# Substitutions in a minibinder for peptide chain release factor 1

Target, peptide chain release factor 1 from Bacilli (possibly a single domain): MNIYDQLQAVEDRYEELGELLSDPDVVSDTKRFMELSKEEASTRDTVTAYREYKQVLQNIVDAEEMIKESGGDADLEEMAKQELKDAKAEKEEYEEKLKILLLPKDPNDDKNIILEIRGAAGGDEAALFAGDLLTMYQKYAERPRLAL

Starting binder: GYRPTMPYEPLRPLVNLPDGRPESILDDLLPDGSTVDSVEVLSRTEREVRFLARVRDAAAEVTVRLVDNQ

Backbone model:
């Protein structure tokens, strides 16, 4: 499943959560309501960023069409090219933000991990390999922690 | 066995990798651009995964364990 399909699934779930949180049968079940509210809150930032990302993609399409339809108007063409450049930069920024936000909220988010890496064979090469493994796990562990 | 005693920042759980398996990070390339030759899961519980990874003549045992915040 590509990143776009994953983001759309998150937005679809967020909309479903909004409907569920208004359902009287759900509202009367305090435990279920709290669980769904937590899930909705945990996906809100991702959905907000995804909606903004979709607007940026549309801005790129619009700017590309304006360039094609500028008809030799140098001022219009230059303005559209600047808008395209700006929108492409924003696209890259949102893609990085969304990659981080797509990491699922884990029910264990209030837990820590212990990572133990032990060379098992290969002497000095095992120590280098263990360092490489540590680097790979640390890279994934650098996701910003959300307070609240 | 040797255990790293270095003061690590607690790492966030890696169970939110695409398939929820900490060993799957090794499907990606190592920092030097090579690939891990094999990964063998030794044990898996809800709170811990242990696996053995091999590249060339080297092997390392990795344990990823969830702990409650203290």
């Amino acid at each position: 499943m590509n990143i776009y399909d994953q983001l759309q699934a998150v937005e679809d779930r967020y909309e479903e959560l909004g409907e569920l949180l208004s359902d009287p049968d759900v509202v009367s079940d305090t435990k279920r309501f709290m669980e769904l509210s937590k899930e909705e809150a945990s996906t809100r930032d991702t959905v907000t960023a995804y909606r903004e990302y979709k607007q940026v993609l549309q801005n790129i399409v619009d700017a590309e069409e304006m360039i094609k339809e500028s008809g030799g108007d140098a001022d219009l063409e230059e303005m559209a090219k600047q808008e395209l450049k700006d929108a492409k930069a924003e696209k890259e920024e949102y893609e990085e933000k969304l990659k981080i936000l797509l990491l699922p909220k884990d029910p264990n988010d209030d837990k820590n991990i212990i990572l133990e890496i032990r060379g098992a064979a290969g002497g000095d090469e095992a120590a280098l390999f263990a360092g490489d493994l540590l680097t790979m796990y640390q890279k994934y562990a650098e996701r910003p922690r959300l307070a609240l | 066995g040797y255990r790293p005693t270095m003061p690590y920042e607690p790492l966030r759980p890696l169970v939110n990798l695409p398939d929820g398996r900490p060993e799957s990070i090794l499907d990606d390339l190592l920092p030097d651009g090579s690939t891990v030759d094999s990964v063998e899961v030794l044990s898996r519980t809800e709170r811990e995964v242990r696996f053995l990874a091999r590249v060339r003549d080297a092997a390392a045992e990795v344990t990823v364990r969830l702990v409650d915040n203290q």

Every structure and binding outcome here comes from computational prediction rather than measurement.

## V67H

Binder Val67, in strand 4, makes a backbone hydrogen bond with target Asn112 and rests against Asn112 and Ile114. Can histidine take its place?

Prediction: The substitution is predicted to be neutral. His67 keeps these contacts, although the pose shifts and binder Asn69 loses its hydrogen bond to Asn112. Valine's particular shape seems dispensable here.

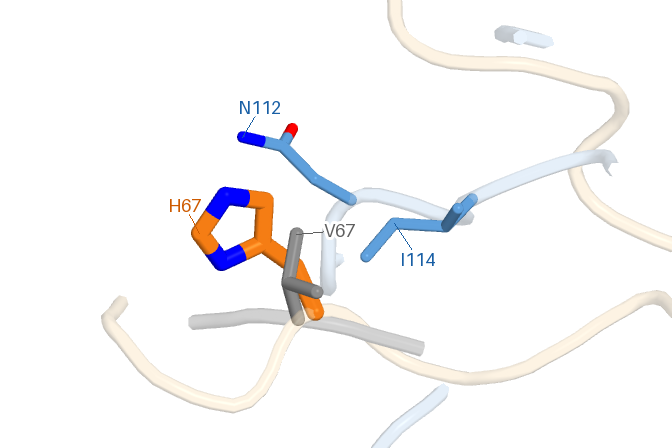
V67H beside target Asn112 and Ile114, with the old side chain gray, the new one orange and target residues blue. Dashes in these pictures mark polar contacts in a single prediction; some don't hold up in repeat predictions, and the text doesn't count them.

## A59W

Also in strand 4, binder Ala59 hydrogen-bonds through its backbone to target Ala120 and Ala121. What does tryptophan do here?

Prediction: Predicted affinity decreases sharply, and the model cannot place the binder reliably. The large indole ring may be hard to accommodate where the backbones meet.

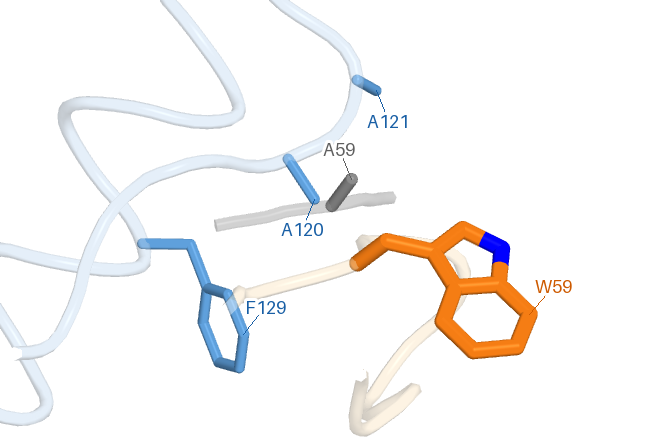
A59W with target Ala120, Ala121 and Phe129.

## V64D

Binder Val64, in strand 4, grazes target Ile113, Ile114, Leu115 and Tyr137. How does aspartate fare?

Prediction: V64D is computed to be highly unfavorable, leaving no dependable binding mode. A charge is probably costly in such hydrophobic surroundings, and aspartate is also a poor strand former.

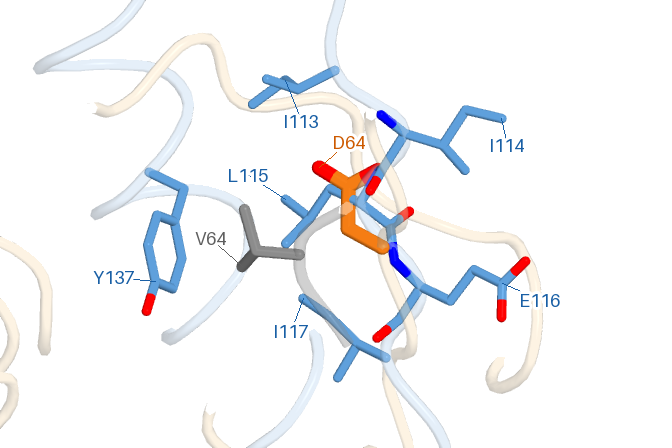
V64D laid onto the parent's pose, with target Ile113 through Ile117 and Tyr137.

## L11I

In helix 1, binder Leu11 only brushes target Asn112. Does switching to its isomer matter?

Prediction: Predicted affinity is essentially unchanged. Ile11 gains a backbone hydrogen bond with target Ile113, which binder Val64 now also contacts, but these bring no clear benefit. Either hydrophobic side chain appears to serve.

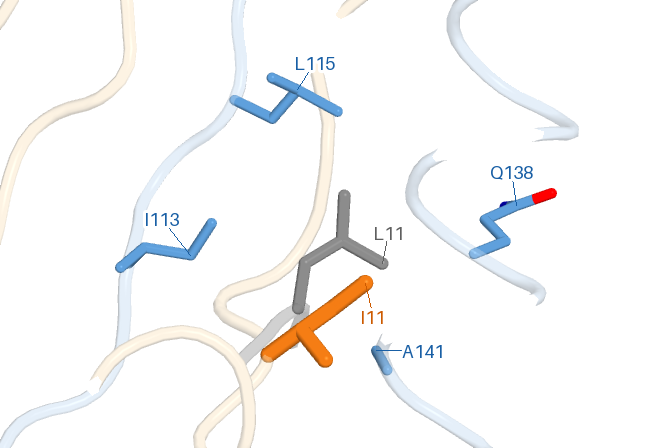
L11I with target Ile113, Leu115, Gln138 and Ala141.

## A60E

Binder Ala60, in strand 4, sits against target Phe129. What happens with glutamate?

Prediction: A60E is predicted to impair binding severely, and the binder's placement becomes uncertain. A longer, charged side chain likely suits this aromatic surface poorly, and nearby target Glu125 could add repulsion.

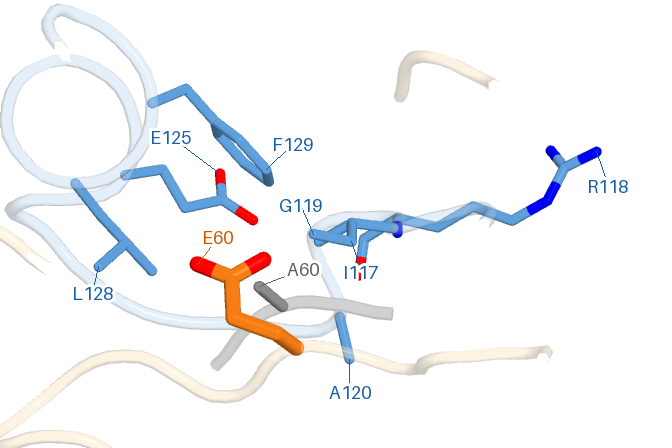
A60E with target Ile117 through Ala120, Glu125, Leu128 and Phe129.

## R54K

Binder Arg54, in strand 3, has only a glancing contact with target Phe129. Is lysine equivalent?

Prediction: The exchange is computed to be neutral. Lys54 keeps the positive charge and the same faint contact, consistent with a peripheral role.

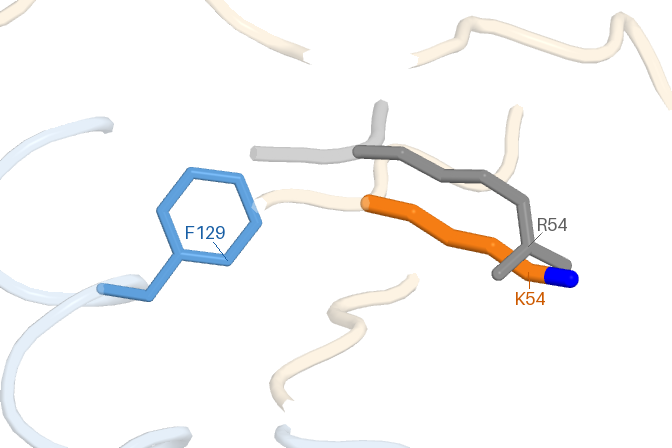
R54K near target Phe129.

## A59Y

The parent sequence still has Ala59, paired with the backbone of target Ala120 and Ala121. How does tyrosine compare?

Prediction: A59Y is predicted to be strongly deleterious. As with tryptophan, no trustworthy complex emerges, suggesting that large aromatic rings disturb this end of the strand pairing.

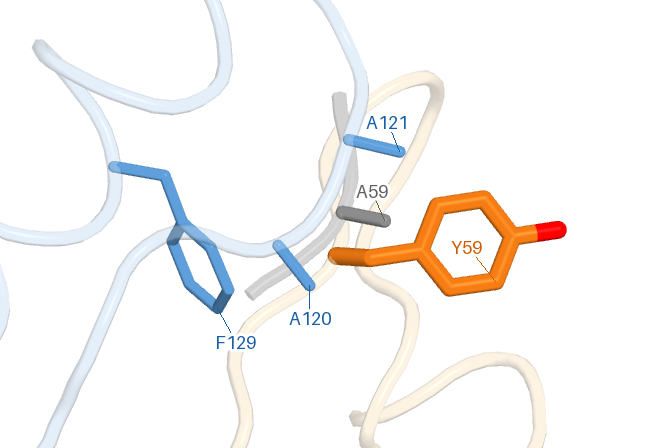
A59Y with target Ala120, Ala121 and Phe129.

## R12Q

Binder Arg12, in helix 1, forms a salt bridge with target Asp109 but also lies near the positive Arg145. What follows from removing its charge?

Prediction: Predicted affinity holds about level, though Gln12 makes no consistent target contact. The lost attraction and the relieved repulsion may roughly cancel.

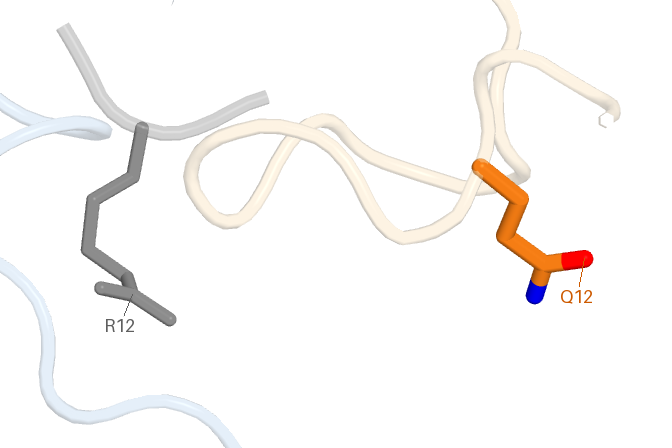
R12Q, with the old binder laid onto the new pose and no target residue close enough to draw.

## D68Y

Binder Asp68, in the loop after strand 4, lightly touches target Lys111. What is the effect of tyrosine?

Prediction: D68Y is predicted to impair binding greatly, with no reliable docked structure. Losing a negative charge near lysine may contribute, but so faint a contact does not explain the size of the effect.

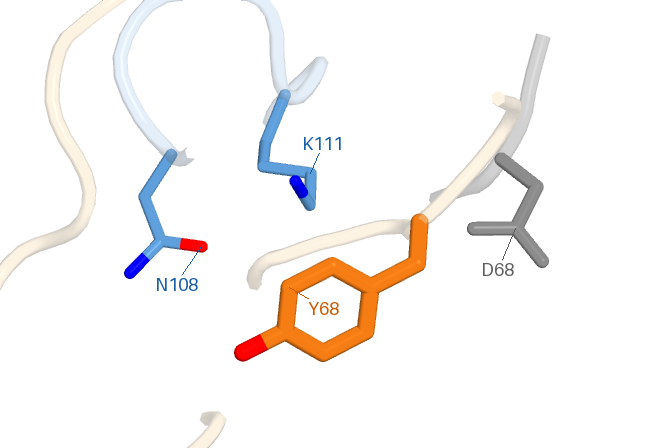
D68Y with target Asn108 and Lys111.

## L11K

Binder Leu11 remains in the parent sequence, just within reach of target Asn112. Can lysine stand in?

Prediction: Predicted affinity decreases steeply, and the model finds no convincing arrangement. Since isoleucine is tolerated, the position probably needs hydrophobic character, whether for the binder's fold or for the interface.

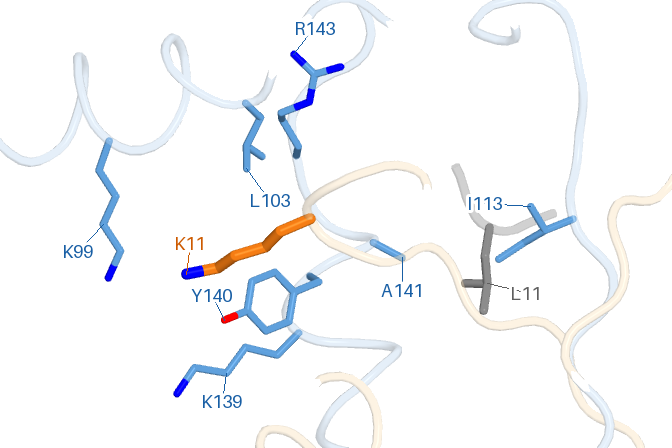
L11K laid onto the parent's pose, with target residues including Ile113, Tyr140, Ala141 and Arg143.

## D28V

In the loop after helix 2, binder Asp28 makes marginal contact with target Met136. What does valine change?

Prediction: D28V is predicted to improve binding, and this design becomes the parent sequence. Val28 nestles against Met136 and Tyr140, a hydrophobic patch that plausibly suits it better than a carboxylate.

The pose also shifts. Binder Tyr2 meets target Leu134, Pro4 makes a backbone hydrogen bond with target Leu115, and Thr5 touches target Asn112. Meanwhile, binder Leu17 leaves Tyr140, and Pro22 loses its hydrogen bond to target Tyr137. The gain may therefore reflect the new fit as well as valine's own contacts.

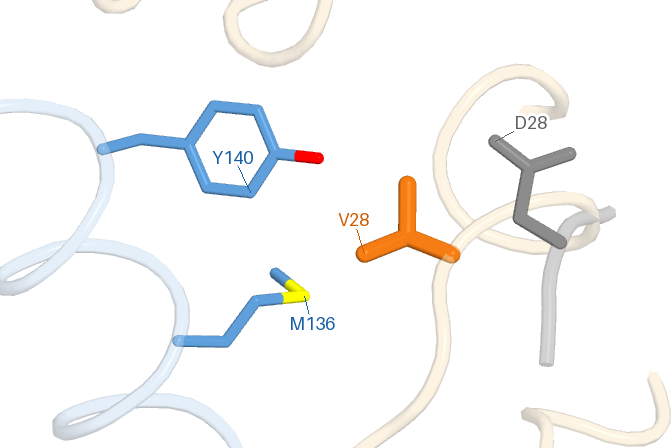
D28V with target Met136 and Tyr140, the old binder laid onto the new pose.

## E9A

In the new parent sequence, binder Glu9 of helix 1 lies against target Asp109. What if it is trimmed to alanine?

Prediction: E9A is predicted to be neutral. Ala9 still touches Asp109, although binder Tyr8 no longer does. The glutamate's charge appears unnecessary in this background.

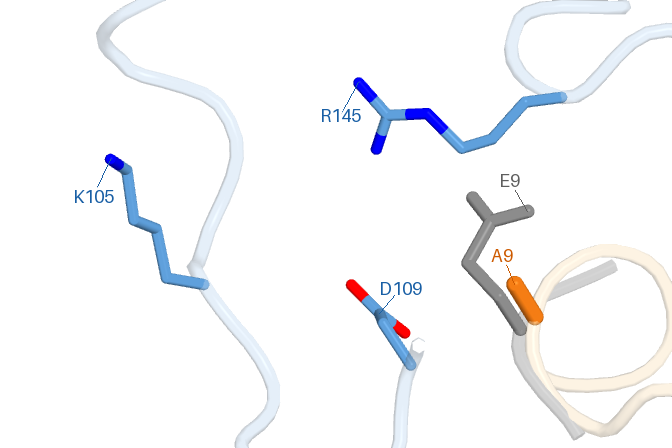
E9A with target Lys105, Asp109 and Arg145.

## L29P

Binder Leu29, the loop residue after Val28, has no lasting contact with the target. Does proline make a difference?

Prediction: Predicted affinity increases, and L29P joins D28V in the parent sequence. Pro29 itself only skims target Met136. Farther away, binder Tyr2 gains a backbone hydrogen bond with target Ile117 and contacts with Ala130 and Gly131, while some contacts lapse, including binder Ala60 with Ala130. Proline may act indirectly, stiffening the loop in a useful shape.

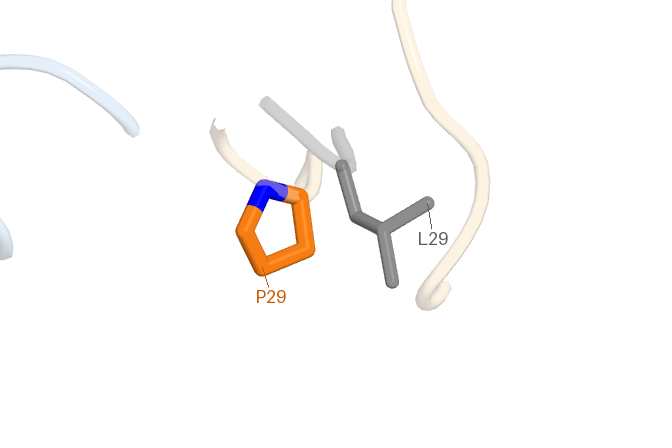
L29P, with no target residue near enough to draw.

## E9D

Binder Glu9 now touches target Asp109 and forms a salt bridge with Arg145. How does the shorter aspartate behave?

Prediction: E9D is computed to be very unfavorable. Asp9 holds no stable target contact, the pose shifts, and binder Tyr2 loses its links to Ile117, Ala130 and Gly131. A new salt bridge between binder Arg65 and target Glu116 does not compensate. Because alanine is tolerated in the previous parent, losing Glu9's salt bridge may not be the whole cause. Aspartate could also unsettle the helix or sit poorly near Asp109.

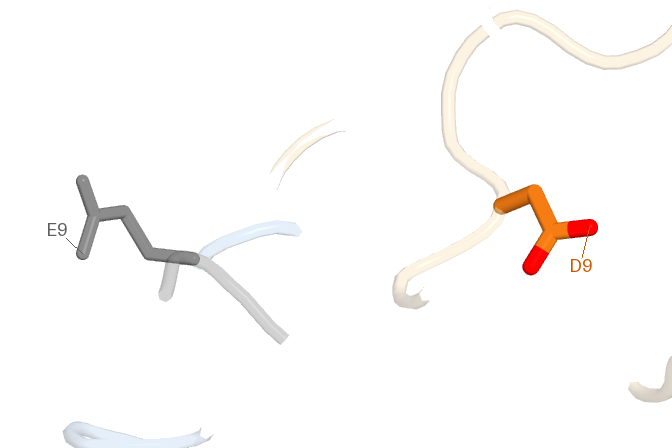
E9D, with the old binder laid onto the new pose and no target residue within drawing range.

## P4V

In the binder's N-terminal loop, Pro4 makes a backbone hydrogen bond with target Leu115 and leans on Leu115 and Leu134. Can valine do the same?

Prediction: The substitution is computed to have little effect. Val4 preserves these interactions, and binder Arg3 adds a salt bridge with target Glu116. A compact hydrophobic side chain seems sufficient, with or without the ring.

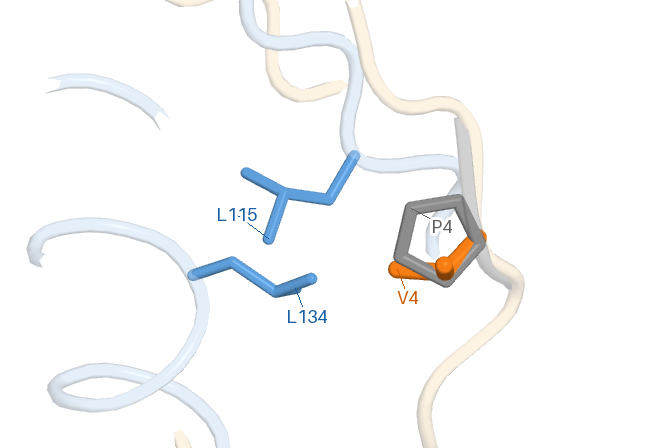
P4V with target Leu115 and Leu134.

## A59V

Binder Ala59 still pairs with the backbone of target Ala120 and Ala121, and also rests against Ala121. What does valine do here?

Prediction: A59V is predicted to be neutral, so the parent sequence stands. Val59 retains the hydrogen bonds and fits against both alanines. The position apparently accepts a modest, strand-friendly side chain, though not the large aromatics.

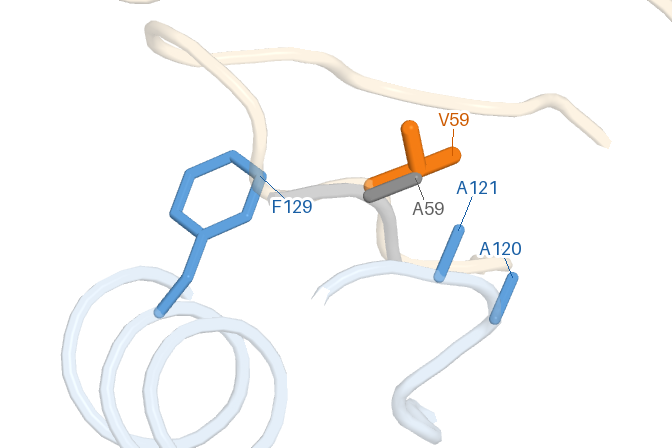
A59V with target Ala120, Ala121 and Phe129.

## The final design

The best design carries D28V and L29P. Its interface is modelled with confidence, and its predicted binding is far better than the starting binder's.

Final binder: GYRPTMPYEPLRPLVNLPDGRPESILDVPLPDGSTVDSVEVLSRTEREVRFLARVRDAAAEVTVRLVDNQ

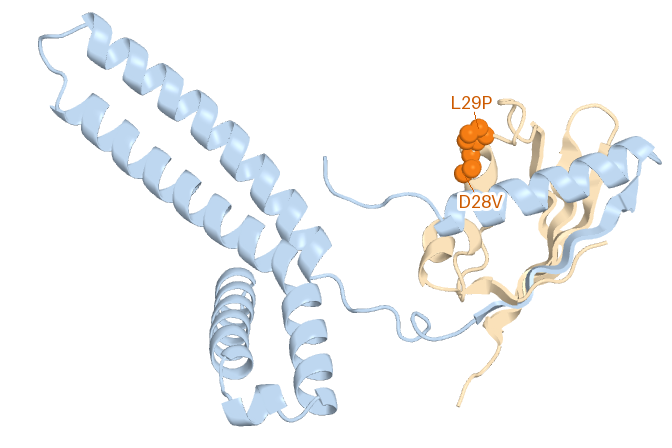
The final complex, with the target pale blue, the binder pale orange and the changed side chains as orange spheres.

## What this target wants from a binder

The predictions favor backbone pairing with the target strand running from Asn112 to Ala121. Binder residues 59, 61, 63, 65 and 67 supply it, joined by Tyr2, Pro4 and Met6, while Glu61 adds a salt bridge with target Arg118.

They also favor hydrophobic cover for the adjoining target helix. Binder Leu30, Val36, Ala53, Val55, Ala58 and Ala60 gather around Phe129, while Leu11, Leu14, Ile25 and Val28 cover the patch formed by Met136, Tyr137 and Tyr140. The predicted gains come from valine at binder position 28 and proline at 29.

Elsewhere, the predictions favor leucine or isoleucine at 11, proline or valine at 4, and alanine or valine at 59, with some latitude at 12, 54 and 67. They argue against large aromatics at 59, tyrosine at 68, aspartate at 9, and charged replacements for the nonpolar residues at 11, 60 and 64.